# Mutations at the Interface Between an Antibody Fv and the Sulfur Carrier Protein ThiS

Target, the sulfur carrier protein ThiS: MSETLHVQLNGETRRLEPGATITALLEAERLAERRVAVEVNGEIVPRGRHAEHALRDGDKIEIVHALGGG

Starting antibody Fv, VH then VL, each chain numbered sequentially from its first residue: VH: QVQLVQSGAEVKKPGSSVKVSCKASGGNFIKYIYSWVRQAPGQGLEWMGGIQPIFGAANYAQKFQGRVTITADESTSTAYMELSSLRSEDTAVYYCARDGQDIFQRSPDDGVYLGIWGQGTTVTVSS VL: QSALTQPASVSASPGQSITISCTGTSSDVGLLDYVSWYQQHPGKAPKLLIFDVSKRASGVSHRFSGSKSGNTASLTISGLQAEDEADYYCASRSEKSWLVFGTGTKVTVL

A model of the two together, with the target as the first chain:
Amino acid sequence: MSETLHVQLNGETRRLEPGATITALLEAERLAERRVAVEVNGEIVPRGRHAEHALRDGDKIEIVHALGGG
Amino acid sequence: QVQLVQSGAEVKKPGSSVKVSCKASGGNFIKYIYSWVRQAPGQGLEWMGGIQPIFGAANYAQKFQGRVTITADESTSTAYMELSSLRSEDTAVYYCARDGQDIFQRSPDDGVYLGIWGQGTTVTVSS
Amino acid sequence: QSALTQPASVSASPGQSITISCTGTSSDVGLLDYVSWYQQHPGKAPKLLIFDVSKRASGVSHRFSGSKSGNTASLTISGLQAEDEADYYCASRSEKSWLVFGTGTKVTVL
Repeated sequence: MSETLHVQLNGETRRLEPGATITALLEAERLAERRVAVEVNGEIVPRGRHAEHALRDGDKIEIVHALGGG
Repeated sequence: QVQLVQSGAEVKKPGSSVKVSCKASGGNFIKYIYSWVRQAPGQGLEWMGGIQPIFGAANYAQKFQGRVTITADESTSTAYMELSSLRSEDTAVYYCARDGQDIFQRSPDDGVYLGIWGQGTTVTVSS
Repeated sequence: QSALTQPASVSASPGQSITISCTGTSSDVGLLDYVSWYQQHPGKAPKLLIFDVSKRASGVSHRFSGSKSGNTASLTISGLQAEDEADYYCASRSEKSWLVFGTGTKVTVL
């Protein structure tokens, strides 16, 4: 019935609901309260665009955290 | 291909400040971590601090905390290091260096290694 | 912040192998998983040789190898050549700093 999206998140497959945004992905990964940078298919998606960026089947997503102290 | 080109030599008086620039070319500036390393004459290497431009986040070695400021300007692909309250023992060669891999290729917990180095900037502090 | 200790100097004849140690405190043992090694010839900027303990940087001779045991990392140079005469530095993260350099080792080729 609904078409589940299959994406690569940091090199591992994830299943997402149709229409999932970067914000929704960050919430599902418990990263919503973290300072992160997101790259989709090699392109950085700025934080201000996370809520409206719809992910697509086959997207390659990399999420990184700010490096803390040593 | 990738190059870090630093600003020229400086001669400074004690108590003043110096700001050294490091212009990156041949890569995606915002995706890398940049460090500043100094070497006094006849001495070893000292890591002073570094910056993640994408976050605007800097980390400083304790020895330099309070005297060093590291910044980055994405629009010019340039990192800066400013050292204040200069003393004669701050006479050294100052290097900028870039992490060997971009932040999306390496875990944020893996630390830094300095794959690309600038040519160095000599700062001489004398009265 | 912990220091990384290296021998001040090491010397050997051409063709021999040498090992340079890099020792941290016990608080730094896990952080030595990200040790890197640098070569510096007089008057020149340092050059990366090894990162993540044992991975060679692009273009670095297989005569250079890295390892770690306990709180000590090691750089081994096999088949020593005249151009290997230089200063060598280890570096690793510490609890508070993204990077800390070792004290440096001067390698002399006899």

Every structure and effect described here was computed by a structural model; the effects are plausible, but none has been tested in an experiment.

## VH I103V and VL D33K

Assuming the binder acquired these two mutations, its complex with ThiS was predicted to be about as stable as before. The starting design therefore remained the parent, meaning the best design so far and the one that receives the next mutations.

Ile103 lies in CDR-H3 and packed against target Val64. The shorter Val103 only grazed target Glu62. In CDR-L1, neither Asp33 nor Lys33 held a lasting contact with the target. Elsewhere, VH Lys31 gained a salt bridge with target Glu62 but lost its side-chain hydrogen bond to the backbone of target Gly42. These gains and losses may roughly have offset each other.

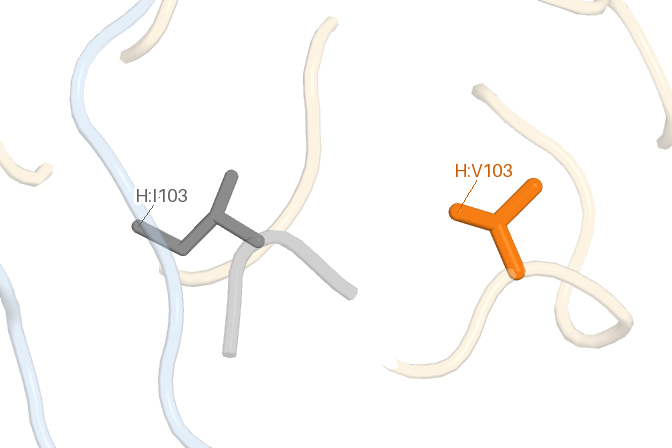
VH I103V, with the old side chain in gray and the new one in orange; target residues are blue in these close-ups, but none is close enough to be drawn here. Dashes in these pictures mark polar contacts in a single prediction; some don't hold up in repeat predictions, and the text doesn't count them.

## VH F55M, N59G, F104S and V112W

The combined effect of these four mutations was predicted to be strongly unfavorable for binding, and the parent did not change.

In the parent, CDR-H2 Phe55 covered target Arg35, Val36, Ala37, His65 and Ala66, while its backbone hydrogen-bonded to Arg35. CDR-H3 Phe104 packed across Ala37, Val38, Glu39, Ile44, Glu62 and Val64. Asn59 made only slight contact with Gly69 and Gly70, and Val112 had no lasting contact. The model could not place the variant reliably, so its new contacts cannot be read. Replacing Phe104 with small, polar Ser probably removed much apolar surface, but the four mutations were never separated.

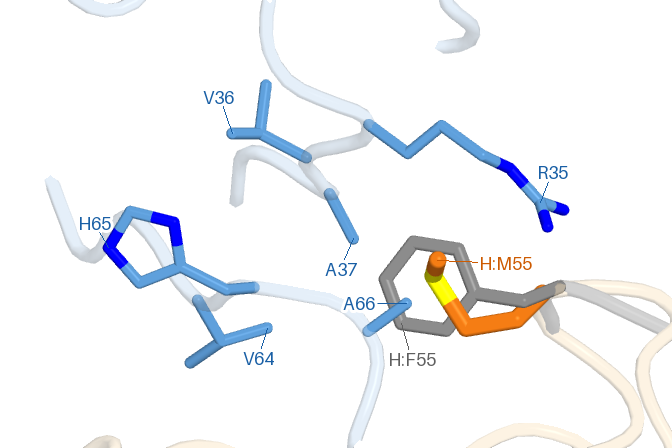
VH F55M, with the variant laid onto the earlier design's pose and target residues Arg35, Val36, Ala37, Val64, His65 and Ala66 drawn.

## VH K31R and VL K96Y

Applied together to the parent, these mutations yielded what was predicted to be a tighter binder of ThiS. Both were carried forward, and this variant became the new parent.

In CDR-H1, Lys31 formed a salt bridge with target Glu39, used its side chain to hydrogen-bond to the backbone of Gly42, and packed on Ile44. Arg31 kept all three contacts, as might be expected when one positively charged side chain replaces another. In CDR-L3, Lys96 had shared a backbone-to-backbone hydrogen bond with target Gly70; Tyr96 merely brushed Gly69 and Gly70. VH Gln52 also gained packing on Ala66. The contacts do not fully explain the improvement, nor do they show which mutation produced it.

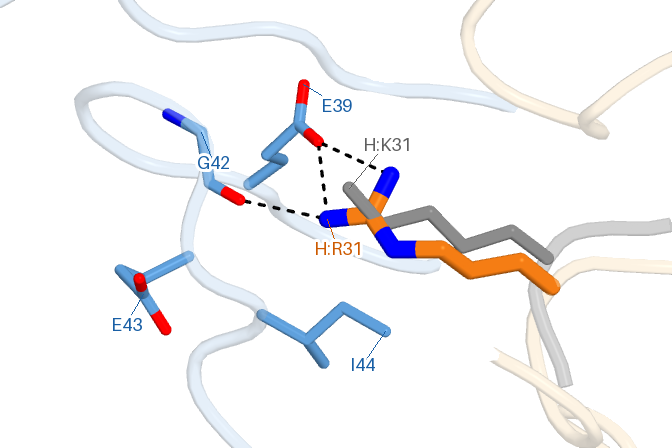
VH K31R, with target residues Glu39, Gly42, Glu43 and Ile44 drawn.

## VH I54V and A57I

Carrying both mutations, the binder was probably weaker than the parent, according to the model. Neither was kept.

Both positions are in CDR-H2. Ile54 packed on target Ala37 and Ile44, whereas Val54 retained only the contact with Ala37. At position 57, Ala had barely met Arg35, and the larger Ile packed against it. The variant thus gained apolar contact at one position and lost some at the other. The lost contact with Ile44 may have contributed to the weaker prediction, but the pair does not reveal how either mutation would behave alone.

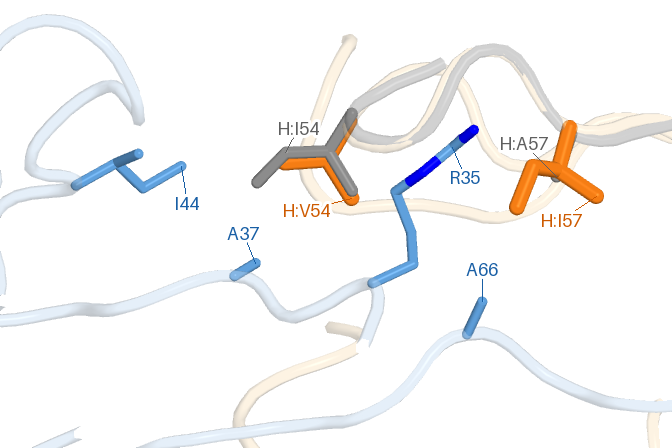
VH I54V and A57I, with target residues Arg35, Ala37, Ile44 and Ala66 drawn.

## VH I54F and VL W98L

With these mutations installed, the binder was predicted to be far inferior to the parent, which stayed in place.

VH Ile54 again began in contact with target Ala37 and Ile44. In CDR-L3, Trp98 packed on Leu67 and Gly69, and its side chain hydrogen-bonded to the backbone of Gly68. No trustworthy arrangement of the variant emerged, so the fate of these contacts is unknown. Leu is apolar, like much of Trp, but its side chain cannot form a hydrogen bond, which plausibly made it a poor substitute. The bulkier Phe54 may have been harmful as well.

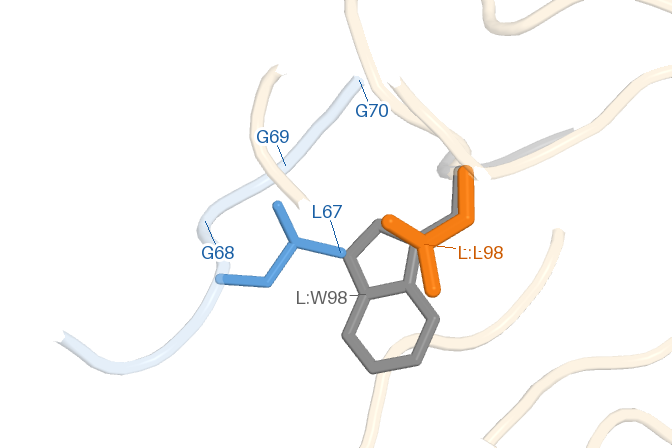
VL W98L, with the variant laid onto the earlier design's pose and target residues Leu67, Gly68, Gly69 and Gly70 drawn.

## VH A57I and F104V, with VL G30R and Y96I

Assuming the binder acquired all four mutations, its complex with the target was predicted to be more stable. The whole set was carried forward into a new parent.

The binder settled into a somewhat different pose. Ile57 now packed on target Ala66. Val104 kept only the contact with Val64 from the broad patch Phe104 had covered. VL Arg30 in CDR-L1 had no lasting contact, like Gly30 before it, and VL Ile96 only touched Gly70. Away from the mutated positions, VH Asn28 gained a hydrogen bond to Glu39, Ile33 packed on Leu67, and the Gln52 side chain hydrogen-bonded to the backbone of His65. VH Arg31 lost its contacts with Gly42 and Ile44. The new contacts may have outweighed the lost ones, but no single mutation can be credited.

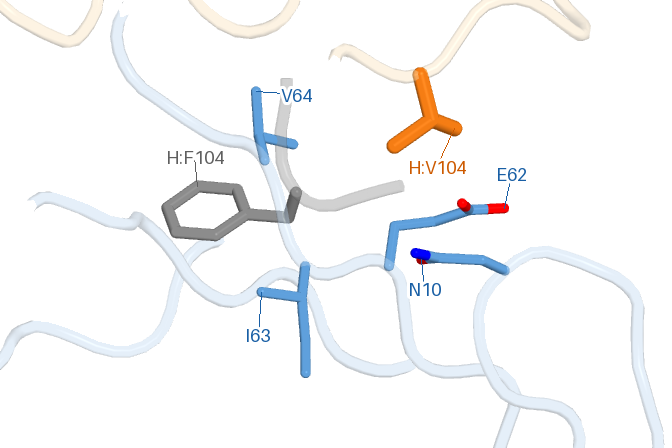
VH F104V, with the old binder laid onto the new pose and target residues Asn10, Glu62, Ile63 and Val64 drawn.

## VH Q105E and V112L, with VL R93K and I96V

The effect of this combination was predicted to be highly unfavorable for binding, so none of the four mutations was retained.

In CDR-H3, Gln105 shared a backbone-to-backbone hydrogen bond with target His65 and packed on His65 and Leu67. Val112 came only marginally close to Leu67. In CDR-L3, the Arg93 side chain hydrogen-bonded to the backbone of Gly68, while Ile96 had just a slight contact with Gly70. The model offered no reliable pose for the variant. Q105E introduced a negative charge where the parent had a neutral side chain, a possible source of trouble, but the combination leaves the cause open.

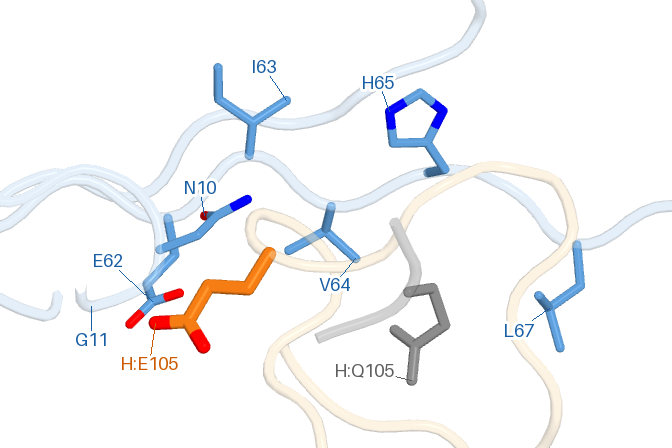
VH Q105E, with the variant laid onto the earlier design's pose and target residues Asn10, Gly11, Glu62, Ile63, Val64, His65 and Leu67 drawn.

## VH I30M and F55S

Applied to the parent, this pair yielded a binder predicted to be much looser, and the parent was unchanged.

CDR-H1 Ile30 made only light contact with target Ile44. Phe55 was far more involved: it packed on Arg35, Val36, Ala37, Val64, His65 and Ala66, and its backbone hydrogen-bonded to Arg35. The variant's position could not be modelled with confidence. Ser is small and polar, so it probably could not replace the broad surface of Phe, although the contribution of I30M remains unknown.

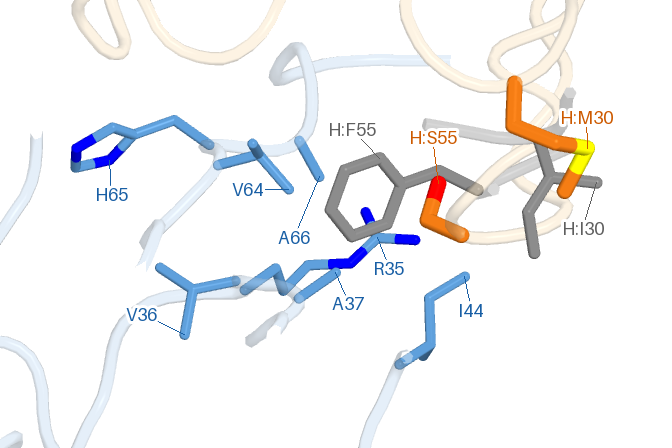
VH F55S and I30M, with target residues Arg35, Val36, Ala37, Ile44, Val64, His65 and Ala66 drawn.

## VH N28S, I54M, F55Y and P108G

Carrying these four mutations, the binder was probably much weaker than the parent, in the model's estimate. All four were set aside.

Asn28 had hydrogen-bonded to target Glu39 and, through its side chain, to the backbone of Gly42. Ile54 packed on Ala37 and Ile44, and Phe55 occupied its usual broad patch. CDR-H3 Pro108 shared a backbone-to-backbone hydrogen bond with Gly68. The model found no dependable placement for the variant. Tyr55 kept the aromatic ring but added a polar hydroxyl group, which may have suited this largely apolar patch less well. With three other contact residues altered, that remains a tentative reading.

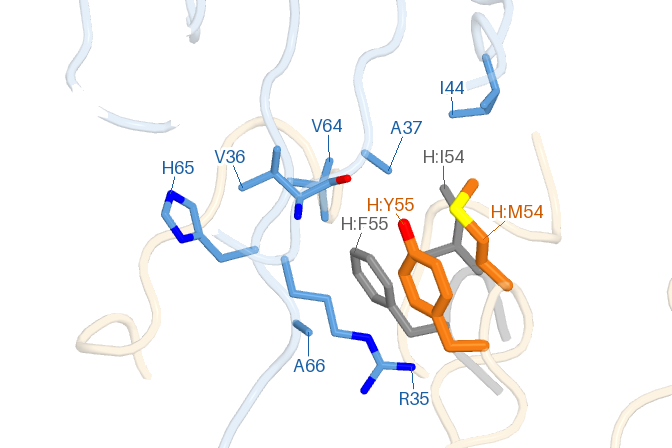
VH F55Y and I54M, with the variant laid onto the earlier design's pose and target residues Arg35, Val36, Ala37, Ile44, Val64, His65 and Ala66 drawn.

## VH R31Q and V104I

With both mutations installed, the binder was predicted to be far inferior, and the parent stood.

Arg31 had formed salt bridges with target Glu39 and Glu62 while packing on Val64. Gln31 kept only a hydrogen bond to Glu39. Ile104 packed on both Glu62 and Val64, whereas Val104 had packed on Val64 alone. VH Gln105 lost its packing on His65. The likeliest reason for the decline is the loss of positive charge beside two acidic target residues, which the extra packing from Ile104 apparently did not offset.

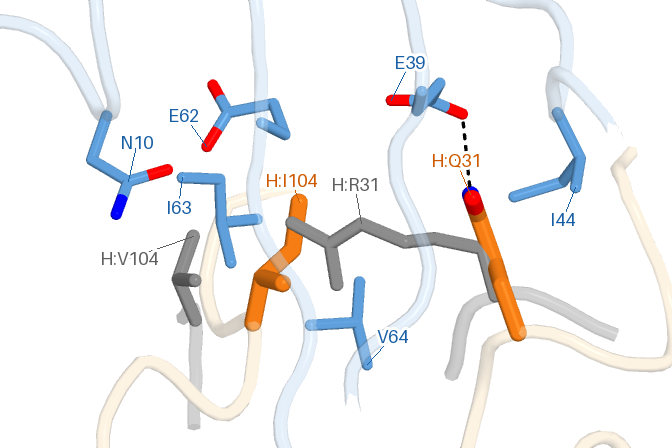
VH R31Q and V104I, with target residues Asn10, Glu39, Ile44, Glu62, Ile63 and Val64 drawn.

## VH R31P and I57V

Assuming the binder acquired this pair, its complex with ThiS was predicted to be much less stable. The parent was left as it was.

The parent's Arg31 bridged Glu39 and Glu62, and its Ile57 packed on target Ala66. The variant had no pose reliable enough to show what replaced those contacts. Pro carries no charge, so it could not have restored the salt bridges, a probable part of the loss. Val57 is only slightly smaller than Ile57, but its separate effect was not isolated.

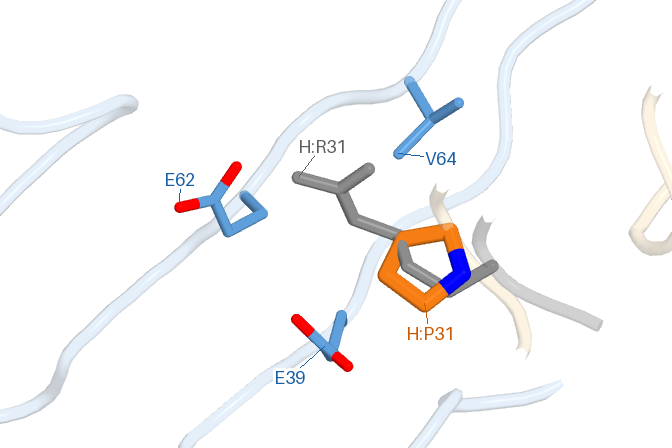
VH R31P, with target residues Glu39, Glu62 and Val64 drawn.

## VH I33D, I54V, P108R and V112P

The effect of these four mutations together was predicted to be very unfavorable for binding, and none was adopted.

CDR-H1 Ile33 had packed on target Leu67, and Ile54 on Ala37 and Ile44. Pro108 contributed its backbone-to-backbone hydrogen bond with Gly68, while Val112 was only marginally in contact with Leu67. The variant could not be positioned with any certainty. Asp33 would have set a negative charge against apolar Leu67, a plausible mismatch, but the other three mutations cannot be excluded as causes.

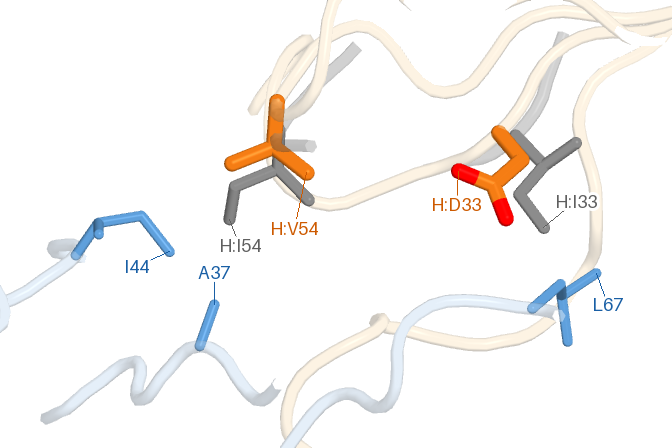
VH I54V and I33D, with the variant laid onto the earlier design's pose and target residues Ala37, Ile44 and Leu67 drawn.

## VH S107R and VL I96T

Applied to the parent, these mutations yielded a binder predicted to be looser, and neither was kept.

CDR-H3 Ser107 had touched target His65 and Leu67 lightly; Arg107 touched only His65. VL Thr96 formed a backbone-to-backbone hydrogen bond with Gly70, where Ile96 had made only slight contact. VH Pro108 also gained packing on His65. Against these gains, VH Gln105 no longer packed on His65, and VL Arg93 lost its hydrogen bond to the backbone of Gly68. Those losses may have mattered more than the gains.

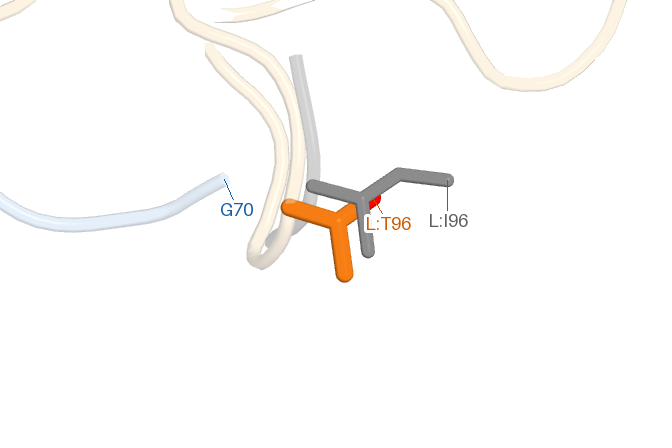
VL I96T, with target residue Gly70 drawn.

## VH R31L and Q105E

Carrying both mutations, the binder was probably far weaker than the parent, by the model's reckoning. The parent remained in place.

Leu31 still packed on target Glu39 and Val64, but an apolar side chain cannot form the salt bridges that Arg31 made with Glu39 and Glu62. Glu105 lay near target Glu12, bringing two negative charges together. VH Ile30, Ile103 and Pro108 gained packing on Ile44, Val64 and Arg34, respectively. The poorer match of charges probably outweighed this added packing, though the two mutations were not separated.

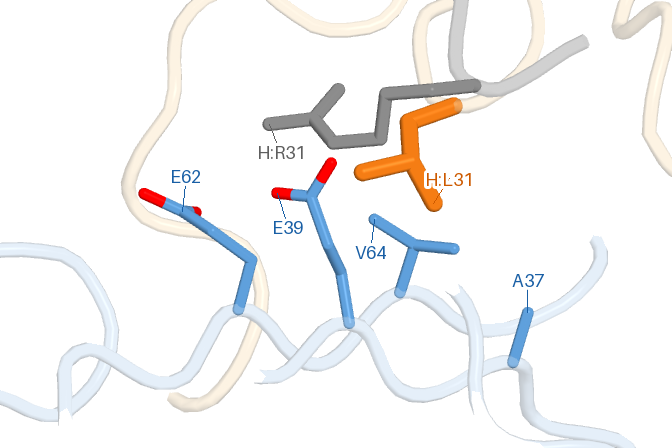
VH R31L, with target residues Ala37, Glu39, Glu62 and Val64 drawn.

## VH Q52M and D110V

With this pair installed, the binder was predicted to be greatly inferior, so the parent was retained.

In CDR-H2, the Gln52 side chain had hydrogen-bonded to the backbones of target His65 and Leu67. CDR-H3 Asp110 was only just within reach of Leu67. The model did not settle on a credible pose for the variant. Met lacks the amide group of Gln and is a poor replacement for its hydrogen bonds, which probably counted against it. D110V may also have contributed.

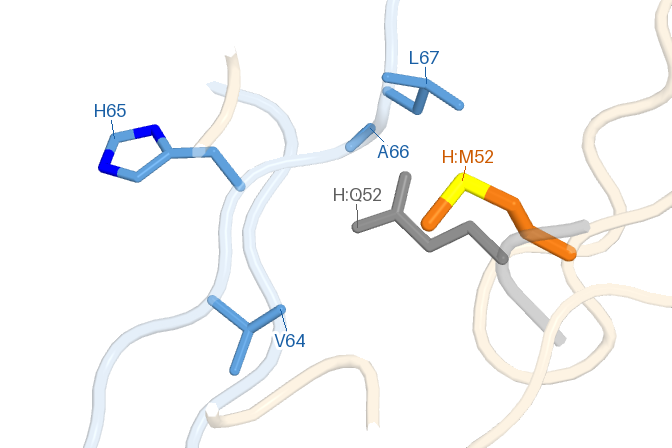
VH Q52M, with target residues Val64, His65, Ala66 and Leu67 drawn.

## VH I54V and VL I96K

Assuming the binder acquired both mutations, its complex with the target was predicted to be more stable. They were carried forward together, making this variant the new parent.

Val54 packed on target Ala37 and Ile44, just as Ile54 had. In the earlier pairing with A57I, Val54 had reached only Ala37, so its contacts appear to depend on the surrounding design. VL Lys96 touched Gly69 lightly, where Ile96 had touched Gly70. Elsewhere, VH Ile30 packed on Ile44 and Gln105 on Val64, while Phe55 lost its contact with Val64. The added packing may have helped, but the contacts do not settle which mutation was responsible.

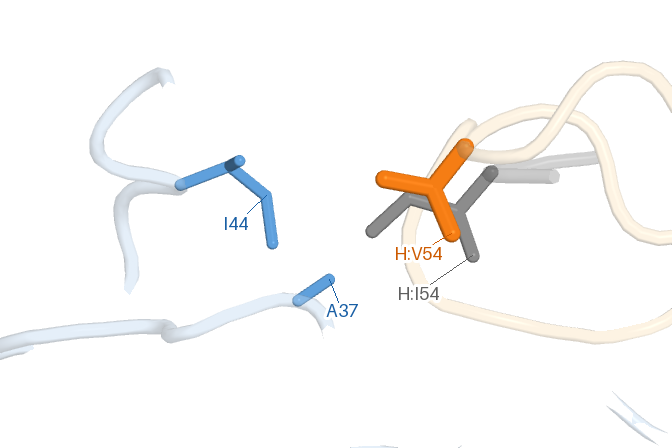
VH I54V, with target residues Ala37 and Ile44 drawn.

## VH I30V and F55L

The effect of this pair was predicted to be severely unfavorable for binding, and neither mutation was kept.

Ile30 had packed on target Ile44. Phe55 lay across Arg35, Val36, Ala37, His65 and Ala66, with its backbone hydrogen-bonded to Arg35. The variant's pose was too uncertain to interpret. Leu55 remained apolar but lacked an aromatic ring, so it probably covered this broad patch less completely. The effect of shortening Ile30 to Val could not be separated.

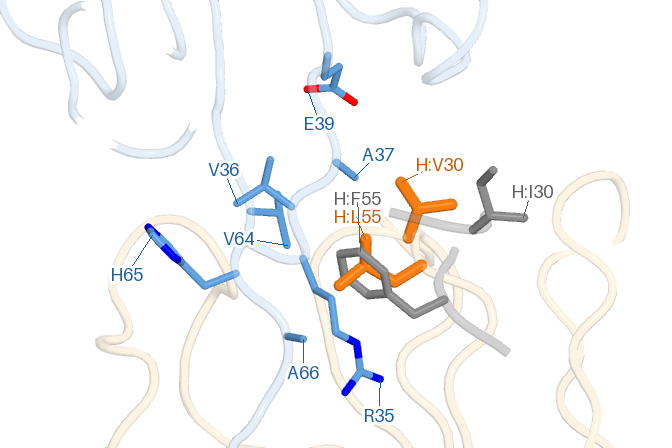
VH F55L and I30V, with target residues Arg35, Val36, Ala37, Glu39, Val64, His65 and Ala66 drawn.

## VH Q52E and I57V

Applied to the parent, these mutations yielded a binder predicted to be much looser, and the parent was not replaced.

Glu52 packed on target Ala66 and Leu67 and kept a side-chain hydrogen bond to the backbone of Leu67, but lost the one to His65. Val57 packed on Arg35 instead of Ala66. VH Asn28 lost its hydrogen bonds to Glu39 and Gly42, and Arg31 lost its salt bridge with Glu62. The loss of several polar contacts is a reasonable explanation, although either mutation could have set it off.

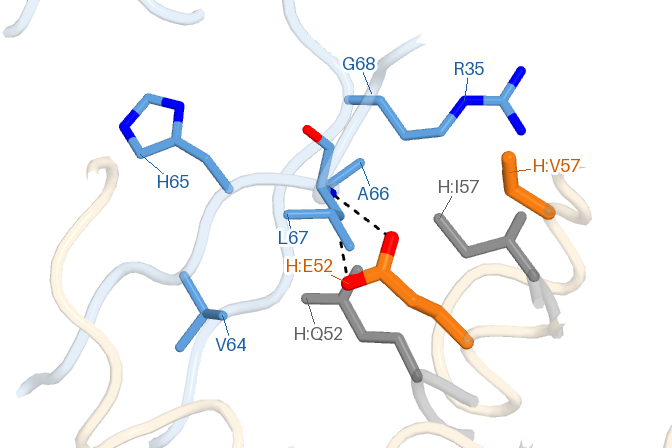
VH Q52E and I57V, with target residues Arg35, Val64, His65, Ala66, Leu67 and Gly68 drawn.

## The Final Design

The best design overall was the parent created by VH I54V and VL I96K. It differed from the starting antibody by VH K31R, I54V, A57I and F104V, and by VL G30R; VL position 96 had returned to its original Lys. It was predicted to bind far better than the starting design, with moderate confidence in the modelled interface.

Final antibody Fv, VH then VL: VH: QVQLVQSGAEVKKPGSSVKVSCKASGGNFIRYIYSWVRQAPGQGLEWMGGIQPVFGIANYAQKFQGRVTITADESTSTAYMELSSLRSEDTAVYYCARDGQDIVQRSPDDGVYLGIWGQGTTVTVSS VL: QSALTQPASVSASPGQSITISCTGTSSDVRLLDYVSWYQQHPGKAPKLLIFDVSKRASGVSHRFSGSKSGNTASLTISGLQAEDEADYYCASRSEKSWLVFGTGTKVTVL

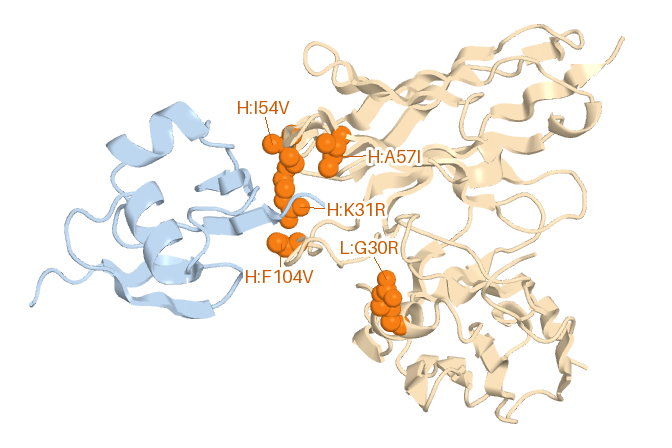
The whole final complex, with the target in pale blue, the binder in pale orange, and the side chains that differ from the start shown as orange spheres.

## What ThiS Wants From a Binder

The predictions favor a positively charged residue at VH 31, facing target Glu39 and Glu62. Lys and Arg both served there, while Gln, Pro and Leu appeared only in much weaker variants, each alongside another mutation.

They also favor Phe at VH 55, over the patch from Arg35 to Ala37 and across His65 and Ala66. Met, Ser, Tyr and Leu all accompanied large losses, though never alone. Nearby, VH 54 accepted Ile or Val in leading designs, with the success of Val depending on its context. Ile57 belonged to the best design, but its benefit was not isolated.

Gln is the safest choice at VH 52, where its side chain meets the backbones of His65 and Leu67; Met and Glu both came with large losses. Gln also looks preferable at VH 105, since both combinations containing Glu there fared far worse, one placing it near target Glu12. At VH 104, Phe and Val each appeared in leading designs, so covering more surface was not clearly better.

On the light chain, Trp98 combines packing on Leu67 with a hydrogen bond to Gly68 and is best retained. Position 96 looks more permissive: Lys, Tyr and Ile all appeared in leading designs.

Overall, the predictions advise against removing the positive charge at VH 31, adding negative charge near the target's acidic residues, or giving up the aromatic residues at VH 55 and VL 98. Because mutations were always tested in combination, these preferences are best treated as starting points for single-mutation tests.